Fitting an antibody Fv to a PRD domain-containing protein

How can a binder cover a nonpolar patch while accommodating the charges around it? The target, a PRD domain-containing protein from Enterobacterales, poses this problem at a largely helical site, where leucine, alanine and tyrosine side chains share the surface with several carboxylates.

Target sequence: MEQRLQILASANLISAEVHQGMLKVVNKLEQQWGLVIRNSQGQMAITHMANALMRCARGEPVAAMDNELFSEVVESELFERLQMINNDLLSEFSIQIPESEKTYLLSNLYALHLAQAD

Starting Fv: VH: EVQLVQSGAEVKKPGSSVKVSCKASGYPLNRGRYSWVRQAPGQGLEWMGEIIPRFKFTYYAQKFQGRVTITADESTSTAYMELSSLRSEDTAVYYCARKDTIHPRTPDYWGQGTLVTVSS VL: NFMLTQPHSVSESPGKTVTISCTRSSGSIGSNYVQWYQQRPGSAPTTVIYRNSERPSGVPDRFSGSIDSSSNSASLTISGLKTEDEADYYCQSRDGELLTTVFGGGTKLTVL

A model of the two together, with the target as the first chain:
């Protein structure tokens, strides 16, 4: 996790601000939210969030996830909790994240729950 | 109501491959997690792996890594498990099972099983 | 990285109560939900308990599930035993670090 973020920072693929904020995100997910993230799904979610923050910092956000694909996340019994987690993670950054990027961030949190659930 | 219907029994020679199908009805394929579990004669249940078709994520038991491939085809609402380099020890009943991803307060549902016999 | 250990067999008379244990070898039993499956001879498994203690529709209320953090185990309890309860029973849980599923070894229930 942290080693991956260091590699991205050393390669100038993420900024120092995003790097430091993402280290806090990793700590929050484990310590506050009790998620198991030391796995392939967690590494993908962390890497994606770091890249999304960099896109938004450049003013280059991606279009929203297709509504049909995102509908499963919205319809899930987890959705309110996913929003609470996502808002808490994003509070570590001054970078503005548009709703279009949030569809992917929420979907990655959902996938993380599915991978470790049941 | 979810129903899982698996393909029919197969007899295979050592070194060949088998591909078992699992057709889902009642709910969209993309709203499920599909697991493959086998049971050798007189033995317990052994988890092989799973797919979450929405995200195309696959997870495999270490024992089967490199021999098993799990896929899904949304257009036919069908999940597949392919096991290669078959041995006599792979003789088993192969089950698929589905868990709803958006309604966690529902049970798994199991297919009827597919007997695969590997004999020389 | 953990195992689920069940007794190999249990037996009890019709009308009585039986409890089948499922002990987790490492990490907490409470880390992931426990499911229980019933398998009658020649049939596919069916879910009798999921999410530690919830019953699917159509499963009699004489089937119950629980977890106990002090013994690091789950239990399936069947009261008012009937001859149709004679089956193999498996517990199951998830390994959240490996993203794999773990089954117990199974318990043969005989109703004498």
């Amino acid at each position: 996790m942290e080693q991956r973020l260091q590699i991205l920072a050393s390669a100038n693929l993420i900024s120092a601000e995003v790097h430091q904020g993402m280290l806090k995100v990793v700590n929050k997910l484990e310590q506050q939210w009790g998620l198991v993230i030391r796995n392939s799904q967690g590494q993908m979610a962390i890497t994606h969030m770091a890249n999304a923050l960099m896109r938004c910092a450049r003013g280059e956000p991606v279009a929203a996830m297709d509504n049909e694909l995102f509908s499963e996340v919205v319809e899930s019994e987890l959705f309110e909790r996913l929003q609470m987690i996502n808002n808490d993670l994003l509070s570590e950054f001054s970078i503005q994240i548009p709703e279009s990027e949030k569809t992917y961030l929420l979907s990655n949190l959902y996938a993380l729950h599915l991978a470790q659930a049941d | 109501e979810v129903q899982l219907v698996q393909s029919g029994a197969e007899v295979k020679k050592p070194g060949s491959s088998v591909k078992v199908s699992c057709k889902a009805s009642g709910y969209p394929l993309n709203r499920g997690r599909y697991s493959w579990v086998r049971q050798a004669p007189g033995q317990g249940l052994e988890w092989m792996g799973e797919i979450i078709p929405r995200f195309k994520f696959t997870y495999y038991a270490q024992k089967f890594q490199g021999r098993v491939t799990i896929t899904a085809d949304e257009s036919t609402s069908t999940a597949y498990m392919e096991l290669s380099s078959l041995r006599s020890e792979d003789t088993a009943v192969y089950y698929c099972a589905r868990k709803d991803t958006i309604h966690p307060r529902t049970p798994d549902y199991w297919g009827q099983g597919t007997l695969v016999t590997v004999s020389s | 990285n953990f195992m689920l250990t069940q007794p190999h067999s249990v037996s009890e008379s019709p009308g009585k109560t039986v409890t089948i244990s499922c002990t987790r070898s490492s990490g907490s039993i409470g880390s992931n939900y426990v499911q229980w499956y019933q398998q009658r001879p020649g049939s596919a498994p069916t879910t009798v308990i999921y999410r530690n203690s919830e019953r699917p529709s159509g499963v009699p209320d004489r089937f119950s599930g629980s977890i106990d953090s002090s013994s690091n185990s789950a239990s399936l309890t069947i009261s008012g035993l009937k001859t149709e309860d004679e089956a193999d029973y498996y517990c199951q849980s998830r390994d959240g670090e490996l993203l794999t599923t773990v089954f117990g070894g199974g318990t043969k229930l005989t109703v004498l």

All structures and outcomes here are computed predictions, with no binding measured. Numbering runs sequentially along each chain rather than following an antibody scheme. Binder residues are marked heavy or light, and unmarked residues belong to the target. Each round edits the template, the best design so far, and is compared with it.

1. Problem: What does heavy R54L, in CDR-H2, do to the starting Fv? Solution: Predicted affinity is much higher, and the edit enters the template. The arginine forms a salt bridge with E72 and hydrogen bonds to the E68 and L69 backbone. Leucine gives these up, still rests against L69 and E72, and adds Y110. Heavy R31 now pairs with E72 and heavy F55 reaches S107, while heavy T101 and heavy I102 let go of E72. The position probably suits a nonpolar side chain, with another residue answering the charge.

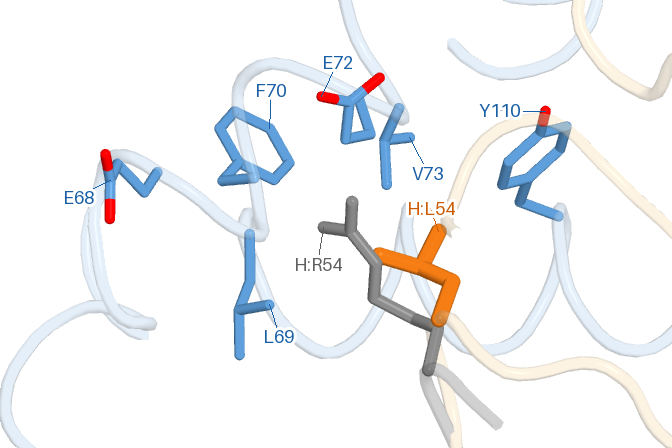
Heavy R54L, with the old side chain gray, the new one orange, and target residues including L69, E72 and Y110 blue. Only one of the repeated predictions is pictured each time, with dashes for its possible hydrogen bonds; the description keeps to bonds found in a majority of the models.

2. Problem: How does heavy R31E + light N32D, in CDR-H1 and CDR-L1, fare? Solution: Predicted affinity is much lower, and the pose changes. Heavy 31 trades salt bridges with E72 and E75 for contact with L69, while light 32 moves its hydrogen bonding from Q116 to S40. Repulsion from an acidic surface is plausible, although neither edit is isolated.

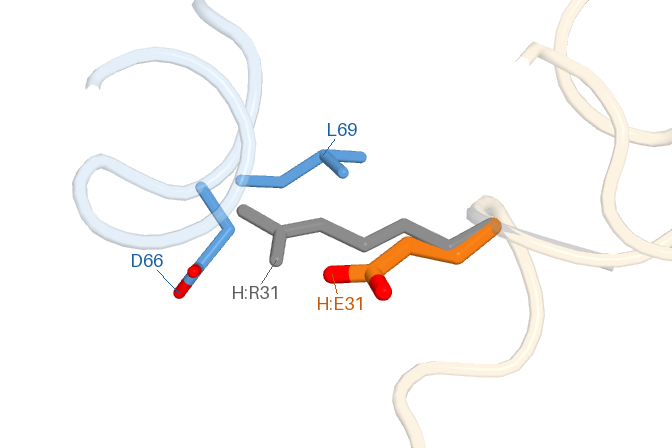
Heavy R31E near D66 and L69, with the old binder laid onto the new pose.

3. Problem: What follows from heavy I102K in CDR-H3? Solution: Predicted affinity is essentially unchanged, so the template keeps isoleucine. Lysine loses contact with S76, and heavy R31 packs less against E72, but the contact with E75 and the backbone hydrogen bond to E77 survive. That bond needs no particular side chain, which may explain the tolerance.

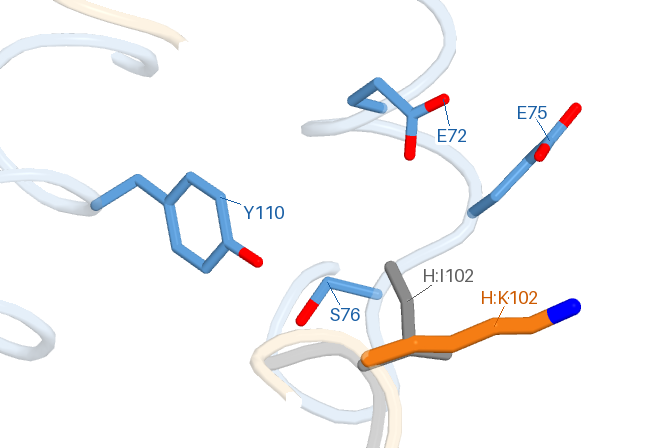
Heavy I102K beside E72, E75, S76 and Y110.

4. Problem: What is the effect of heavy R31Q + heavy F55I? Solution: The pair gives far lower predicted affinity, and the Fv cannot be placed reliably. In the template, heavy R31 pairs with E72 and E75, while heavy F55 lies against S107, Y110 and A111. Losing the charge, the ring or both could be responsible.

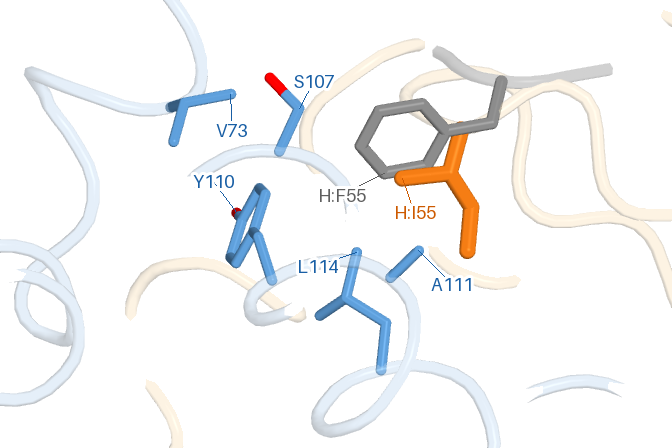
Heavy F55I laid onto the template's pose, near S107, Y110 and A111.

5. Problem: Does light Y33F, in CDR-L1, make a difference? Solution: Predicted affinity stays about level, and the template stands. Tyrosine only grazes D118, whereas phenylalanine sits against it. Neither the hydroxyl nor the closer contact appears to matter much.

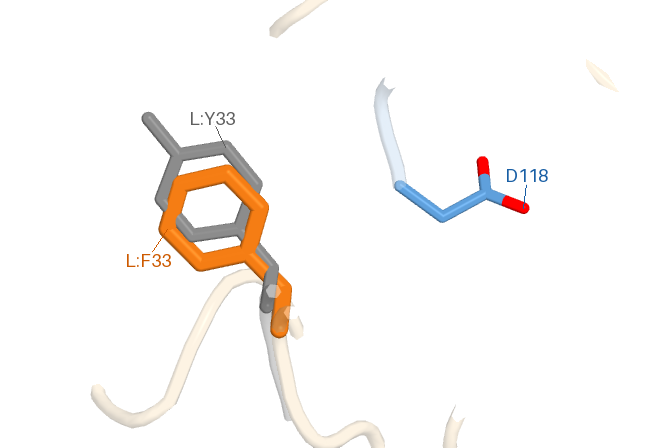
Light Y33F next to D118.

6. Problem: How does heavy L54M compare with the template? Solution: Its predicted affinity is lower. Methionine meets L69, E72 and Y110 just as leucine does, so the local contacts do not explain the drop. Elsewhere, heavy T101 gains a hydrogen bond to Y110, but heavy F57 leaves A111 and heavy Y59 leaves A115. The longer, more flexible chain may seat the loop differently.

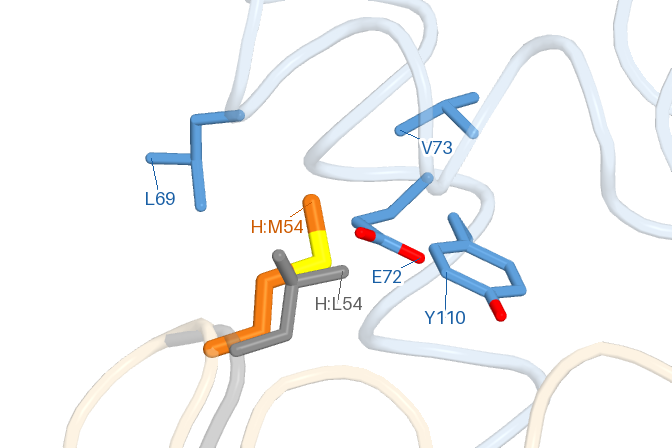
Heavy L54M among L69, E72, V73 and Y110.

7. Problem: What happens with heavy R33K + heavy F57T, in CDR-H1 and CDR-H2? Solution: Predicted affinity is higher, and both edits join the template. Lysine preserves arginine's hydrogen bonds to the L114 and A117 backbone. Threonine merely brushes Q41, where phenylalanine covers Q41, M44 and A111. Heavy T101 gains a backbone hydrogen bond to S76, but light N32 loses its bond to Q116, and packing is lost between heavy Y59 and Q41 and between heavy P104 and E77. These contacts do not readily explain the gain, and neither edit can be credited alone.

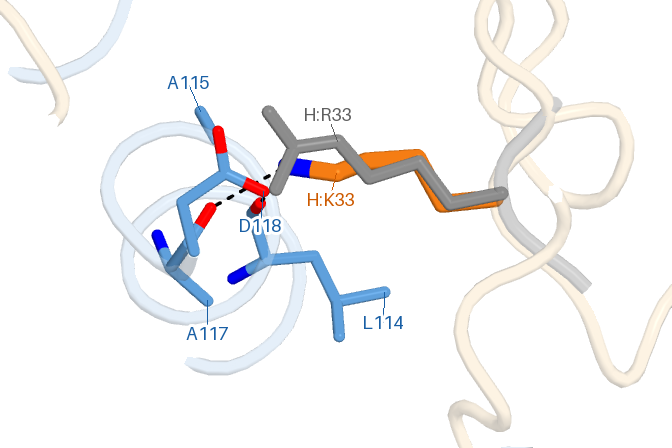
Heavy R33K with L114, A115, A117 and D118.

8. Problem: Where does heavy N30M + heavy F55Q lead? Solution: To much lower predicted affinity, with no dependable pose. Heavy N30 only skims L69 and E72, so replacing the ring that covers S107, Y110 and A111 with a polar amide is the likelier cause, though the methionine may contribute.

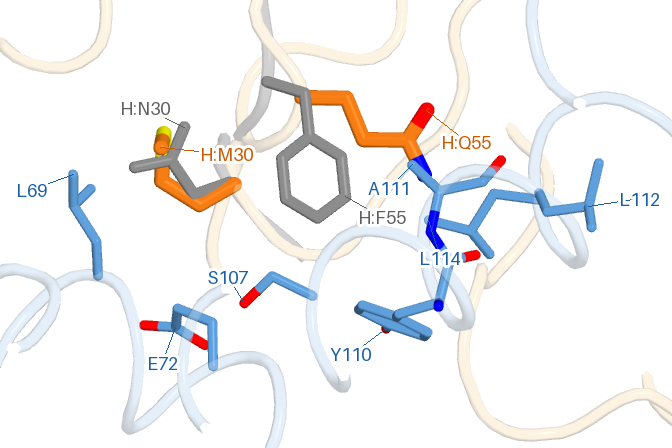
Heavy N30M + heavy F55Q laid onto the template's pose, near L69, E72, Y110 and A111.

9. Problem: What comes of heavy H103P + light G96N, in CDR-H3 and CDR-L3? Solution: Predicted affinity falls far below the template's. Histidine hydrogen-bonds to E77, while proline hardly reaches E77 or L78. Asparagine keeps glycine's backbone bond to N39 and adds contact with V36 and Q116. Despite other gains, including a salt bridge from heavy R105 to E77, heavy T101 loses its backbone bonds to S76 and Y110. Adding proline or removing glycine may distort a loop.

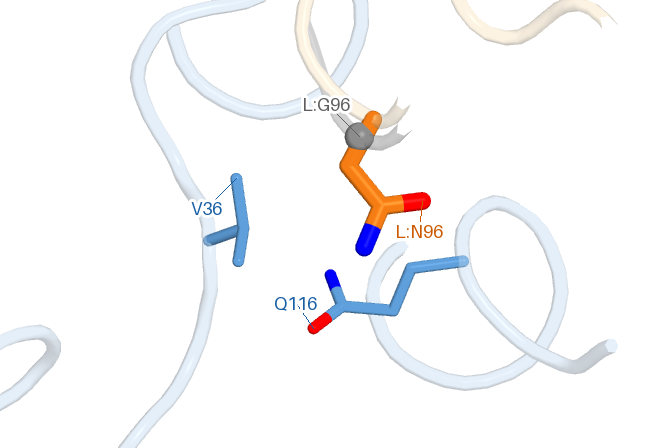
Light G96N beside V36 and Q116.

10. Problem: How does the template respond to heavy T101Q + light G96T? Solution: Predicted affinity is far lower. Glutamine retains contact with L114 but loses the hydrogen bonds to S76 and Y110, and heavy I102 parts from E75, S76 and E77. Heavy E50 also comes close to the like-charged D118. Light T96 keeps the N39 bond and adds V36 and Q116. CDR-H3 seems dislodged, but either edit could be responsible, since the previous round also replaces this glycine.

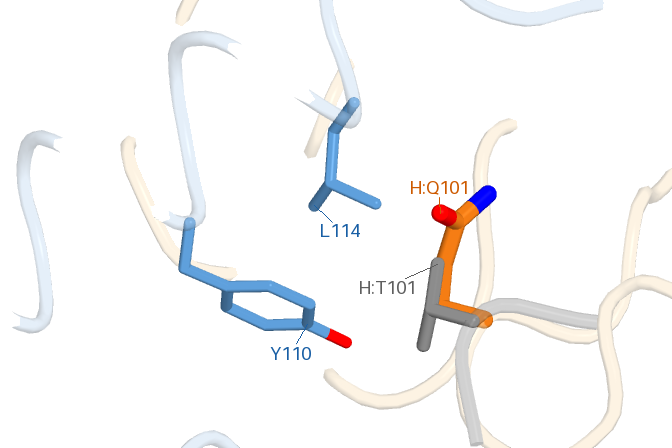
Heavy T101Q with Y110 and L114.

11. Problem: What does heavy R31Q + light R94S do? Solution: Much lower predicted affinity results, and the pose is uncertain. The edits remove the side chains that pair with E72 and E75 and that bond to the A115 backbone, respectively. Shedding two positive charges probably suits this acidic site poorly.

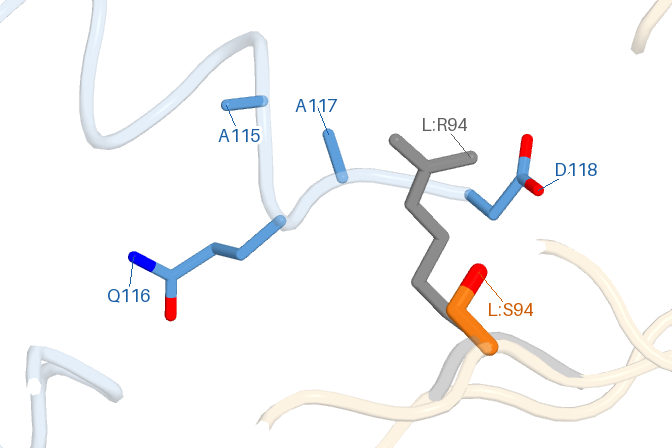
Light R94S laid onto the template's pose, near A115, Q116 and D118.

12. Problem: What about heavy F55M alone? Solution: Predicted affinity is lower. Both side chains touch S107, Y110 and A111, so the difference is not one of partners. A flat, rigid ring presumably fills this helical surface better than a flexible chain.

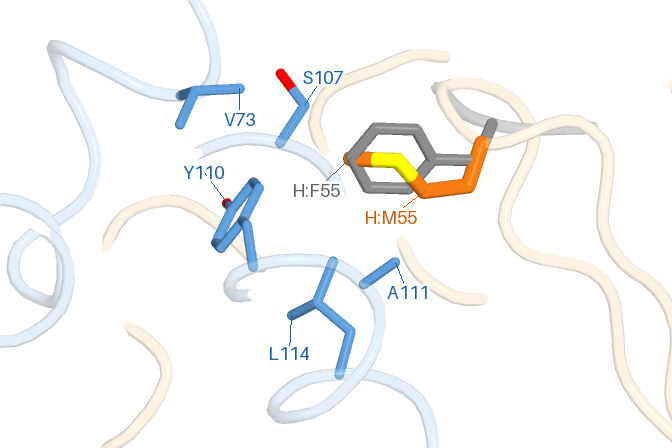
Heavy F55M among S107, Y110, A111 and L114.

13. Problem: How does heavy R31N + heavy T101V turn out? Solution: It is much lower in predicted affinity and lacks a trustworthy pose. Asparagine cannot form arginine's salt bridges with E72 and E75. Valine resembles threonine in shape but lacks the hydroxyl that bonds to Y110. Either loss may matter.

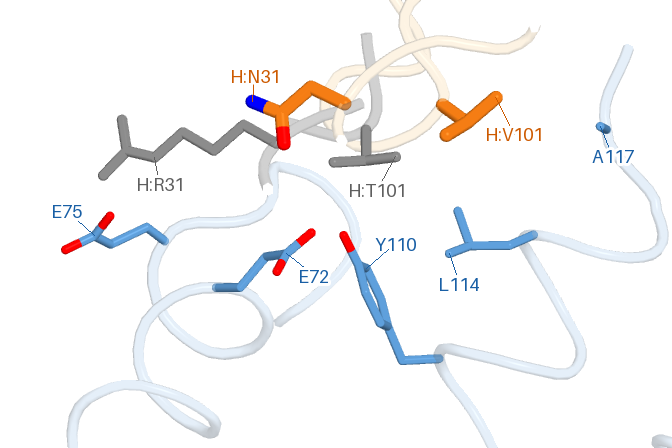
Heavy R31N + heavy T101V with E72, E75, Y110 and L114.

14. Problem: What is the outcome of heavy L54T? Solution: Threonine lowers predicted affinity, so leucine stays. It hydrogen-bonds to E72 but no longer reaches L69 or Y110. Heavy R31 loses its salt bridge to E72, and heavy T101 its backbone bond to S76. As with arginine here, a polar link to E72 seems worth less than leucine's fit.

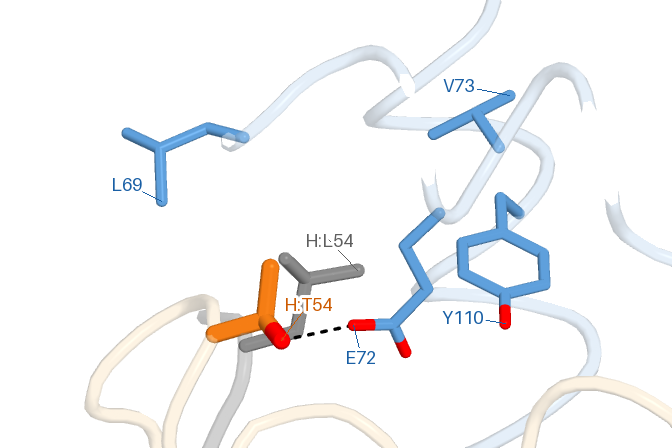
Heavy L54T among L69, E72, V73 and Y110.

The best design overall carries heavy R33K + heavy L54 in place of arginine + heavy F57T, and its predicted affinity is much higher than that of the starting Fv.

Final Fv: VH: EVQLVQSGAEVKKPGSSVKVSCKASGYPLNRGKYSWVRQAPGQGLEWMGEIIPLFKTTYYAQKFQGRVTITADESTSTAYMELSSLRSEDTAVYYCARKDTIHPRTPDYWGQGTLVTVSS VL: NFMLTQPHSVSESPGKTVTISCTRSSGSIGSNYVQWYQQRPGSAPTTVIYRNSERPSGVPDRFSGSIDSSSNSASLTISGLKTEDEADYYCQSRDGELLTTVFGGGTKLTVL

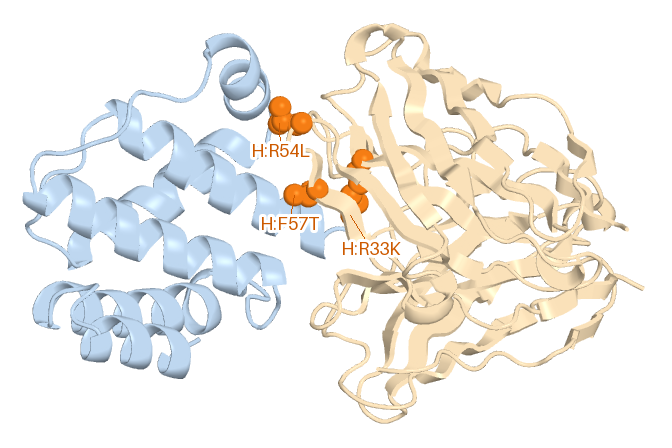
The final complex, with the target pale blue, the binder pale orange, and side chains that differ from the start as orange spheres.

For this target, the predictions favor a nonpolar center bordered by positive charge and hydrogen bonds. Single edits give the clearest evidence: leucine at heavy 54, against L69 and Y110, outranks arginine, methionine and threonine, and phenylalanine at heavy 55, against S107, Y110 and A111, outranks methionine. Heavy I52 and heavy Y59 extend the modelled packing to L114 and A115.

Paired edits suggest, less firmly, keeping heavy R31 for E72 and E75, heavy T101 for S76 and Y110, heavy H103 for E77, light G96 beside N39, and cationic donors at heavy 33 and light 94 for the backbone from L114 to A117. Heavy 57 needs no ring, at least alongside heavy K33, while heavy 102 tolerates lysine and light 33 phenylalanine. The predictions argue against stripping positive charge from the rim, putting polar side chains in the center, or adding contacts at the expense of CDR-H3's backbone hydrogen bonds.